User: The target is Friend leukemia integration 1 transcription factor-like: MTYNSYMDEKNGPPPPNMTTNERRVIVPADPTLWTQEHVRQWLEWAIKEYGLMEIDTSFFQNMDGKELCKMNKDDFLRGTSLYNTEVLLSHLSYLRESK
The starting minibinder, with 94 residues, is: SKFIKELKKIFKEFEKKGKEYKKKYKDEYKSKEYKKAQKQAKKYAKKQAKRLESEEDQKFILKQLRIAMKPGLHAFNGLLLNALGKELGIEIDN
What is the site like?

Reply: It is mostly helical, mixing the target's Tyr50, Tyr83 and Tyr94 with small serines and acidic Glu49, Glu86 and Glu97. All structures and binding outcomes here are computed, not measured. The starting binder, our first parent, has no reliably predicted placement.

User: Does A37G impair binding?

Reply: No, predicted binding is about the same. Glycine removes a methyl group from the binder's helix 3, and neither version docks convincingly. The parent stays.

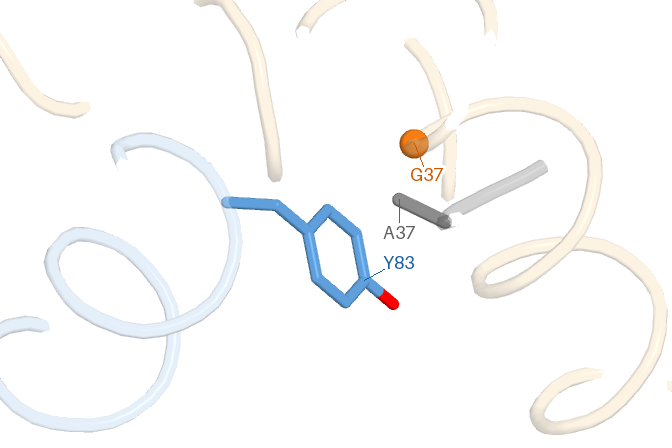
A37G near the target's Tyr83, with the old side chain gray, the new one orange and target residues blue. Here and below, any dashes link polar atoms that lie close in one sampled model; some don't hold up in repeat predictions, and the text doesn't count them.

User: What consequence do Y44F and K63Y have?

Reply: Predicted binding weakens. Helix 3 loses a hydroxyl and helix 4 trades a charge for a ring, but without a dependable pose, contacts cannot explain the decline.

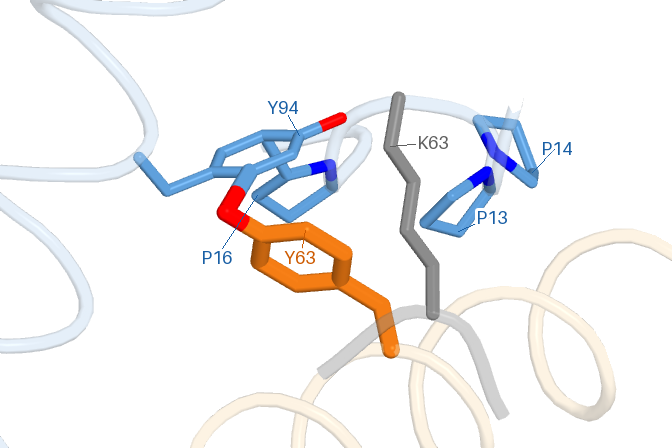
K63Y with the target's Pro13, Pro14, Pro16 and Tyr94, the old binder overlaid on the new pose.

User: How would you classify binding with A41M and R51H?

Reply: Decreased, in the prediction. Helix 3 gains a longer hydrophobic side chain and loses a positive charge, and docking remains uncertain.

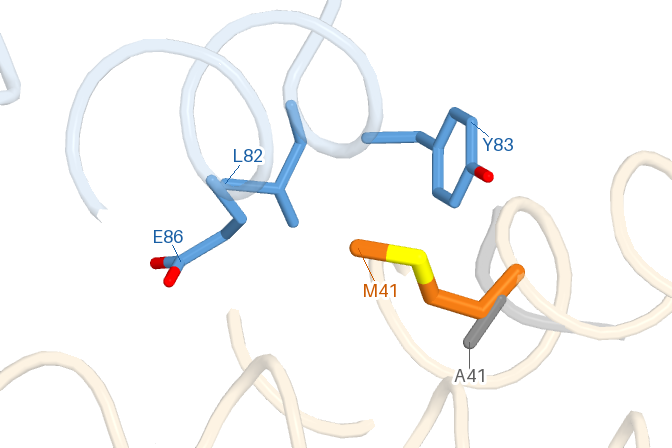
A41M with the target's Leu82, Tyr83 and Glu86, the old binder overlaid on the new pose.

User: Do Q48H and L73Q impair binding?

Reply: Yes, modelled binding suffers. Histidine replaces an amide in helix 3 and a loop leucine turns polar, with no trustworthy contacts to interpret.

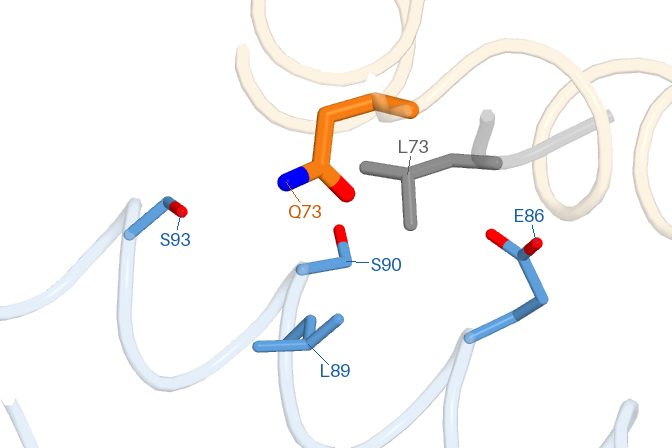
L73Q with the target's Glu86, Leu89, Ser90 and Ser93.

User: What follows from E28I and K63H?

Reply: Weaker predicted binding. Helices 2 and 4 each give up a charged residue, and the binder still finds no clear position.

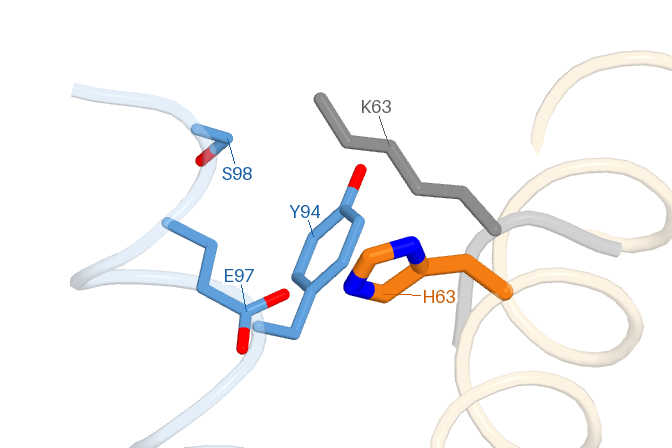
K63H with the target's Tyr94, Glu97 and Ser98.

User: Is binding increased, decreased or unchanged with E56Y and K70V?

Reply: It is predicted to decrease. Two charges in helix 4 give way to more hydrophobic side chains, without settling the pose.

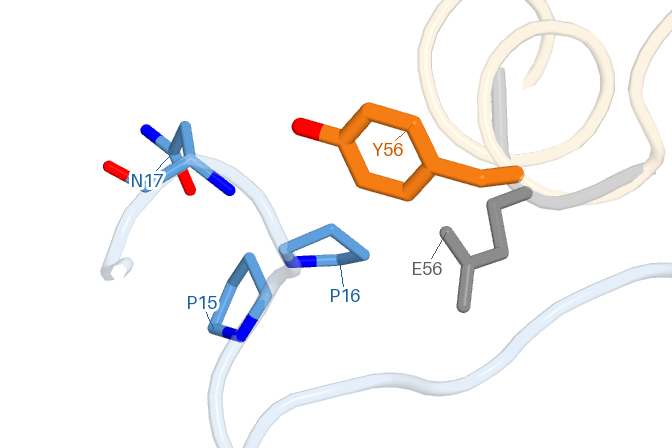
E56Y with the target's Pro15, Pro16 and Asn17, the old binder overlaid on the new pose.

User: Do A37F and I67K hurt binding?

Reply: Yes, in the prediction. Helix 3 gains bulk and helix 4 swaps a hydrophobic residue for a charge. Placement stays unresolved, so the starting design remains the parent.

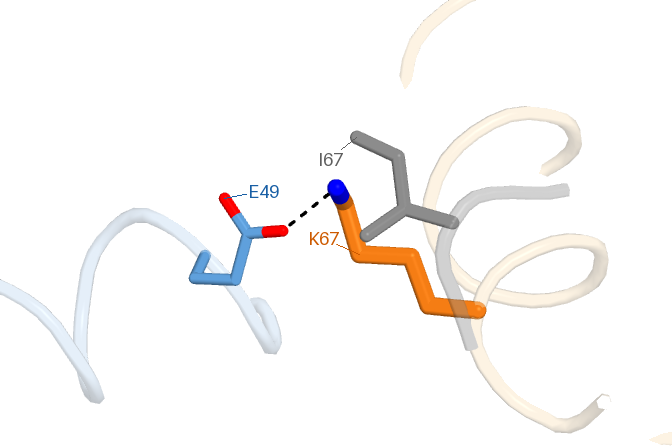
I67K with the target's Glu49, the old binder overlaid on the new pose.

User: What do K47R and Q64L do?

Reply: Predicted binding strengthens, and a credible pose appears. The binder's Arg47, in helix 3, hydrogen-bonds to the backbone of the target's Glu49, while Leu64 in helix 4 rests against the target's Ser90. Arginine offers more hydrogen-bond donors than lysine, and leucine is easier to bury than glutamine, so either could help. This candidate becomes the parent.

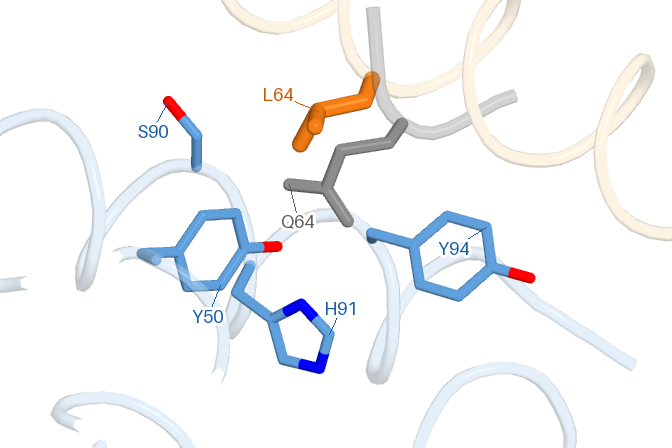
Q64L with the target's Tyr50, Ser90, His91 and Tyr94.

User: How would you classify Q48E with F60M?

Reply: A large predicted decrease, with the pose lost. In the parent, Gln48 hydrogen-bonds to the target's Glu49, and Phe60 in helix 4 lies against the target's Asn17, His91 and Tyr94. Glutamate may repel Glu49, and methionine lacks a flat ring for that aromatic patch. Either could be responsible.

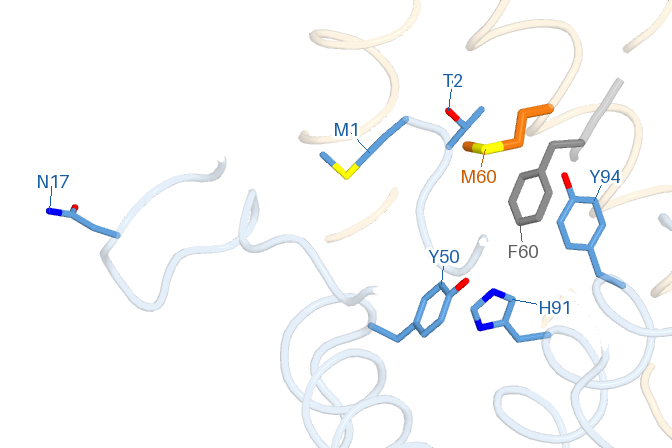
F60M with the target's Met1, Thr2, Asn17, Tyr50, His91 and Tyr94.

User: Do A37S and F60A impair binding?

Reply: Yes, predicted binding falls and docking becomes unreliable. The binder's Ala37, which touches the target's Tyr83, turns polar, and the ring at 60 disappears. Both swaps plausibly cost nonpolar contact.

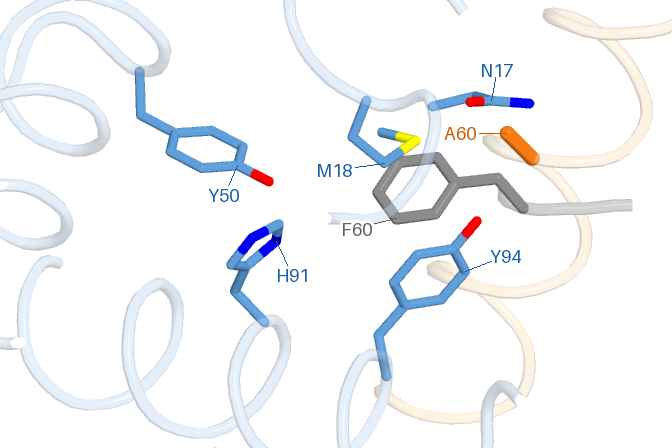
F60A with the target's Asn17, Met18, Tyr50, His91 and Tyr94.

User: What is the consequence of I67L and A75I?

Reply: Stronger predicted binding. In helix 4, Ile67 touches the target's Ser93, Tyr94 and Glu97, whereas Leu67 meets Ser90 and Ser93. In helix 5, Ile75 keeps alanine's backbone hydrogen bond to the target's Glu86 and adds packing against it.

Elsewhere, the binder's Phe76 reaches the target's Tyr50, and its Asn77 hydrogen-bonds to Ser90, while its Glu33 and Leu73 leave the target's Ser81 and Glu86, respectively. The fit may be snugger, though neither swap is tested alone. Both carry forward into the new parent.

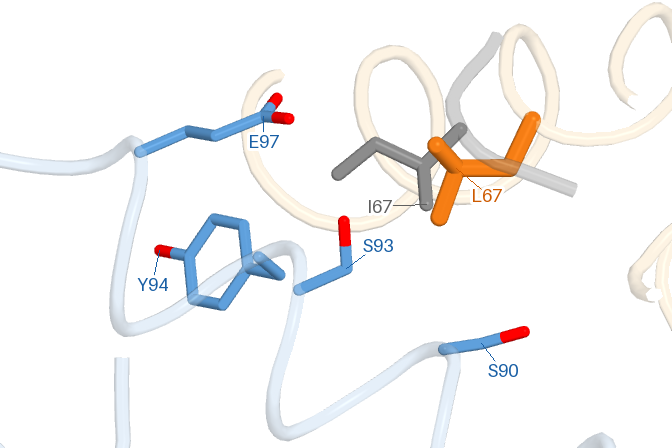
I67L with the target's Ser90, Ser93, Tyr94 and Glu97.

User: Which way does binding go with H74R and F76D?

Reply: Sharply down in the prediction, leaving no dependable pose. Both sit in helix 5. The parent's His74 only grazes the target's Glu86, but its Phe76 nestles among the target's Tyr50, Tyr83, Glu86, Val87 and Ser90, with a backbone hydrogen bond to Glu86. Replacing that ring with an acid beside another acid is the likelier cause, though arginine may contribute.

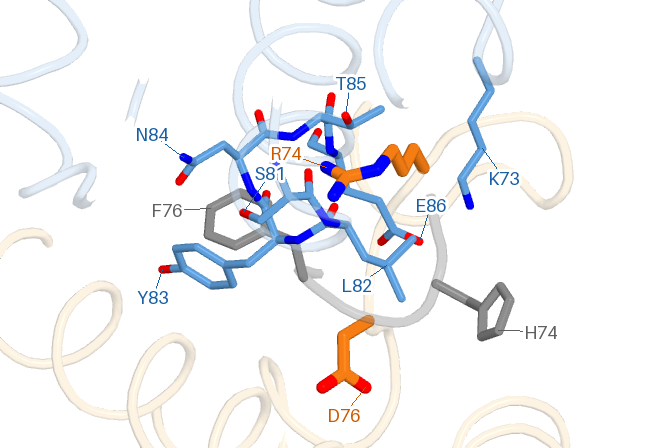
F76D and H74R overlaid on the parent's pose, with the target's Lys73 and Ser81 through Glu86.

User: Do F60V and L67Q impair binding?

Reply: Yes, severely in the model, and the placement is lost. The parent's Phe60 covers the target's His91 and Tyr94, and its Leu67 covers Ser90 and Ser93. A shorter valine and a polar glutamine probably erode helix 4's hydrophobic face together.

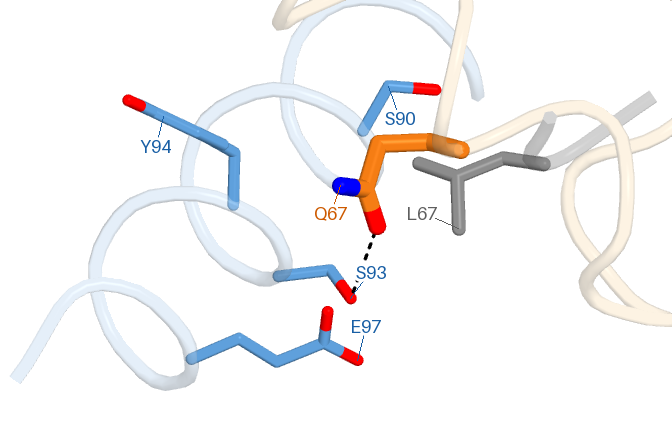
L67Q with the target's Ser90, Ser93, Tyr94 and Glu97.

User: What does P71K do to binding?

Reply: Predicted binding becomes much stronger. The binder's Pro71, in helix 4, makes no lasting target contact, whereas Lys71 leans on the target's Ser93. The binder's Gln40 gains a hydrogen bond to the target's Asn84, and its Leu64 reaches Tyr50. Its Leu67 shifts from the target's Ser90 toward Tyr94, its Phe76 leaves Tyr50, and its Gly72 loses a backbone hydrogen bond to the target's Lys73.

Proline constrains the backbone and lacks an amide hydrogen, so removing it may let the helix seat better. This candidate is the new parent.

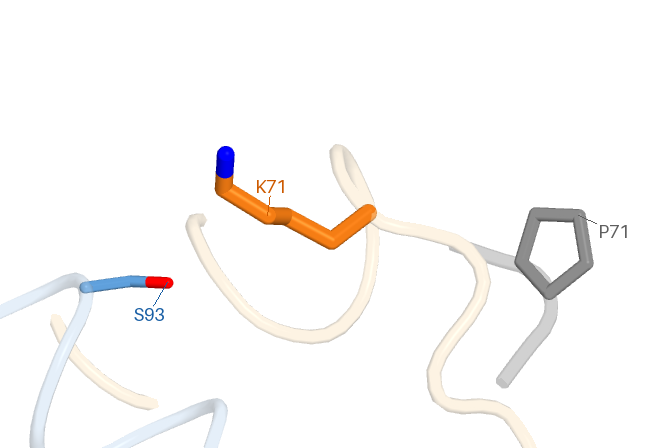
P71K with the target's Ser93, the old binder overlaid on the new pose.

User: How would you classify G18E with L64F?

Reply: As a predicted decrease. Position 18, in the binder's helix 1, makes no steady contact either way. Phe64 keeps leucine's contacts with the target's Tyr50 and Ser90 and adds His91 and Tyr94. However, the binder's Phe60 loses the target's His91, and its Leu67 loses Ser93, which suggests crowding. The parent stays.

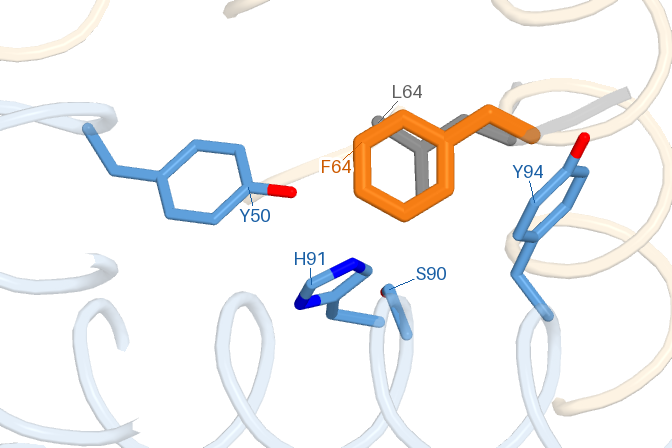
L64F, in the candidate also carrying G18E, with the target's Tyr50, Ser90, His91 and Tyr94.

User: Does L64F alone impair binding?

Reply: Yes, and the predicted loss is large. The same contacts come and go, so phenylalanine is enough to do the damage, perhaps by displacing its neighbors on helix 4. Touching more of the target need not mean fitting better. The contacts do not explain the milder loss alongside G18E.

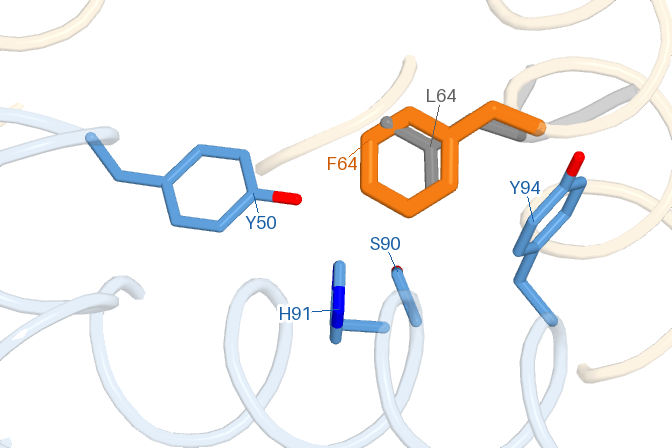
L64F alone, with the target's Tyr50, Ser90, His91 and Tyr94.

User: What consequence do Q40N and A41M have?

Reply: Little; predicted binding is about the same. In helix 3, the shorter Asn40 keeps glutamine's hydrogen bond to the target's Gly51 backbone and rests against that residue, but loses Met53, Tyr83 and Asn84. Met41 touches the target's Tyr83, as alanine does.

The binder's Tyr21 gains hydrogen bonds to the target's Lys73 and Glu86, while its Lys36 and Arg51 lose their salt bridges and its Leu64 leaves the target's Tyr50. Gains and losses may cancel, and the parent stays.

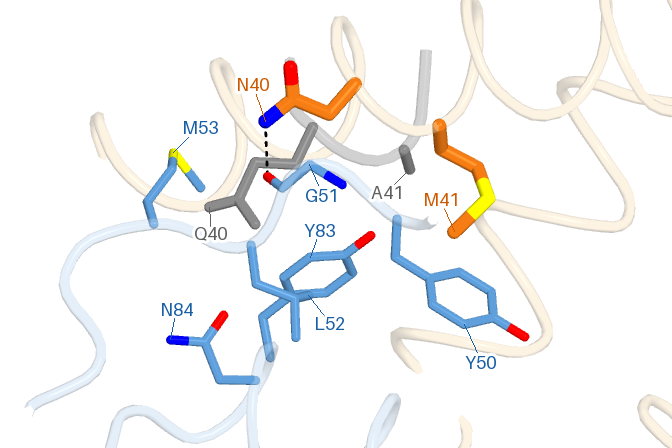
Q40N and A41M with the target's Tyr50, Gly51, Leu52, Met53, Tyr83 and Asn84.

User: Which design is best overall?

Reply: The candidate carrying K47R, Q64L, I67L, A75I and P71K, with a confidently modelled interface and far better predicted binding than the start.
Its sequence is: SKFIKELKKIFKEFEKKGKEYKKKYKDEYKSKEYKKAQKQAKKYAKRQAKRLESEEDQKFILKLLRLAMKKGLHIFNGLLLNALGKELGIEIDN

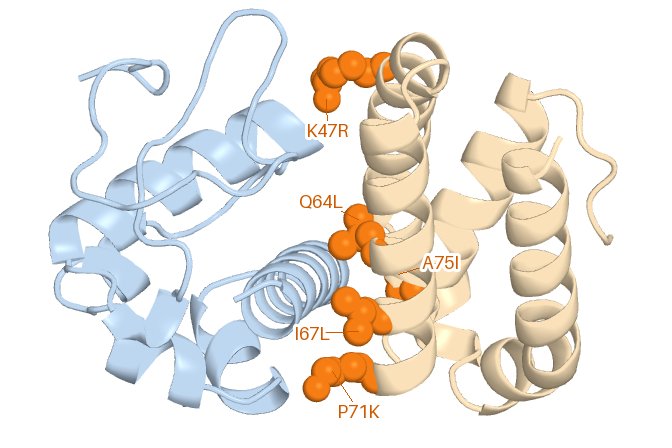
The whole final complex, with the target pale blue, the binder pale orange and side chains that differ from the start as orange spheres.

User: What does this target want from a binder?

Reply: The predictions favor a hydrophobic face on the binder's helix 4: a ring at 60 against the target's His91 and Tyr94, leucine at 64 against Tyr50 and Ser90, and leucine at 67 against Ser93 and Tyr94. At 71 they prefer lysine to proline. In helix 5, they favor Ile75 and Phe76 around the target's Tyr83 and Glu86, with backbone hydrogen bonds to that glutamate.

Polar binder residues complete the modelled interface. Gln40 hydrogen-bonds to the target's Gly51 and Asn84, and Arg47, Gln48 and Arg51 engage its Glu49. The binder's Lys36 and Lys70 form salt bridges with the target's Glu54 and Glu97, respectively.

The predictions argue against proline at 71 and phenylalanine at 64, each isolated by a single swap. Less certainly, since the evidence comes from paired swaps, they disfavor losing the ring at 60, making 67 polar, or placing acids at 48 or 76 beside the target's glutamates.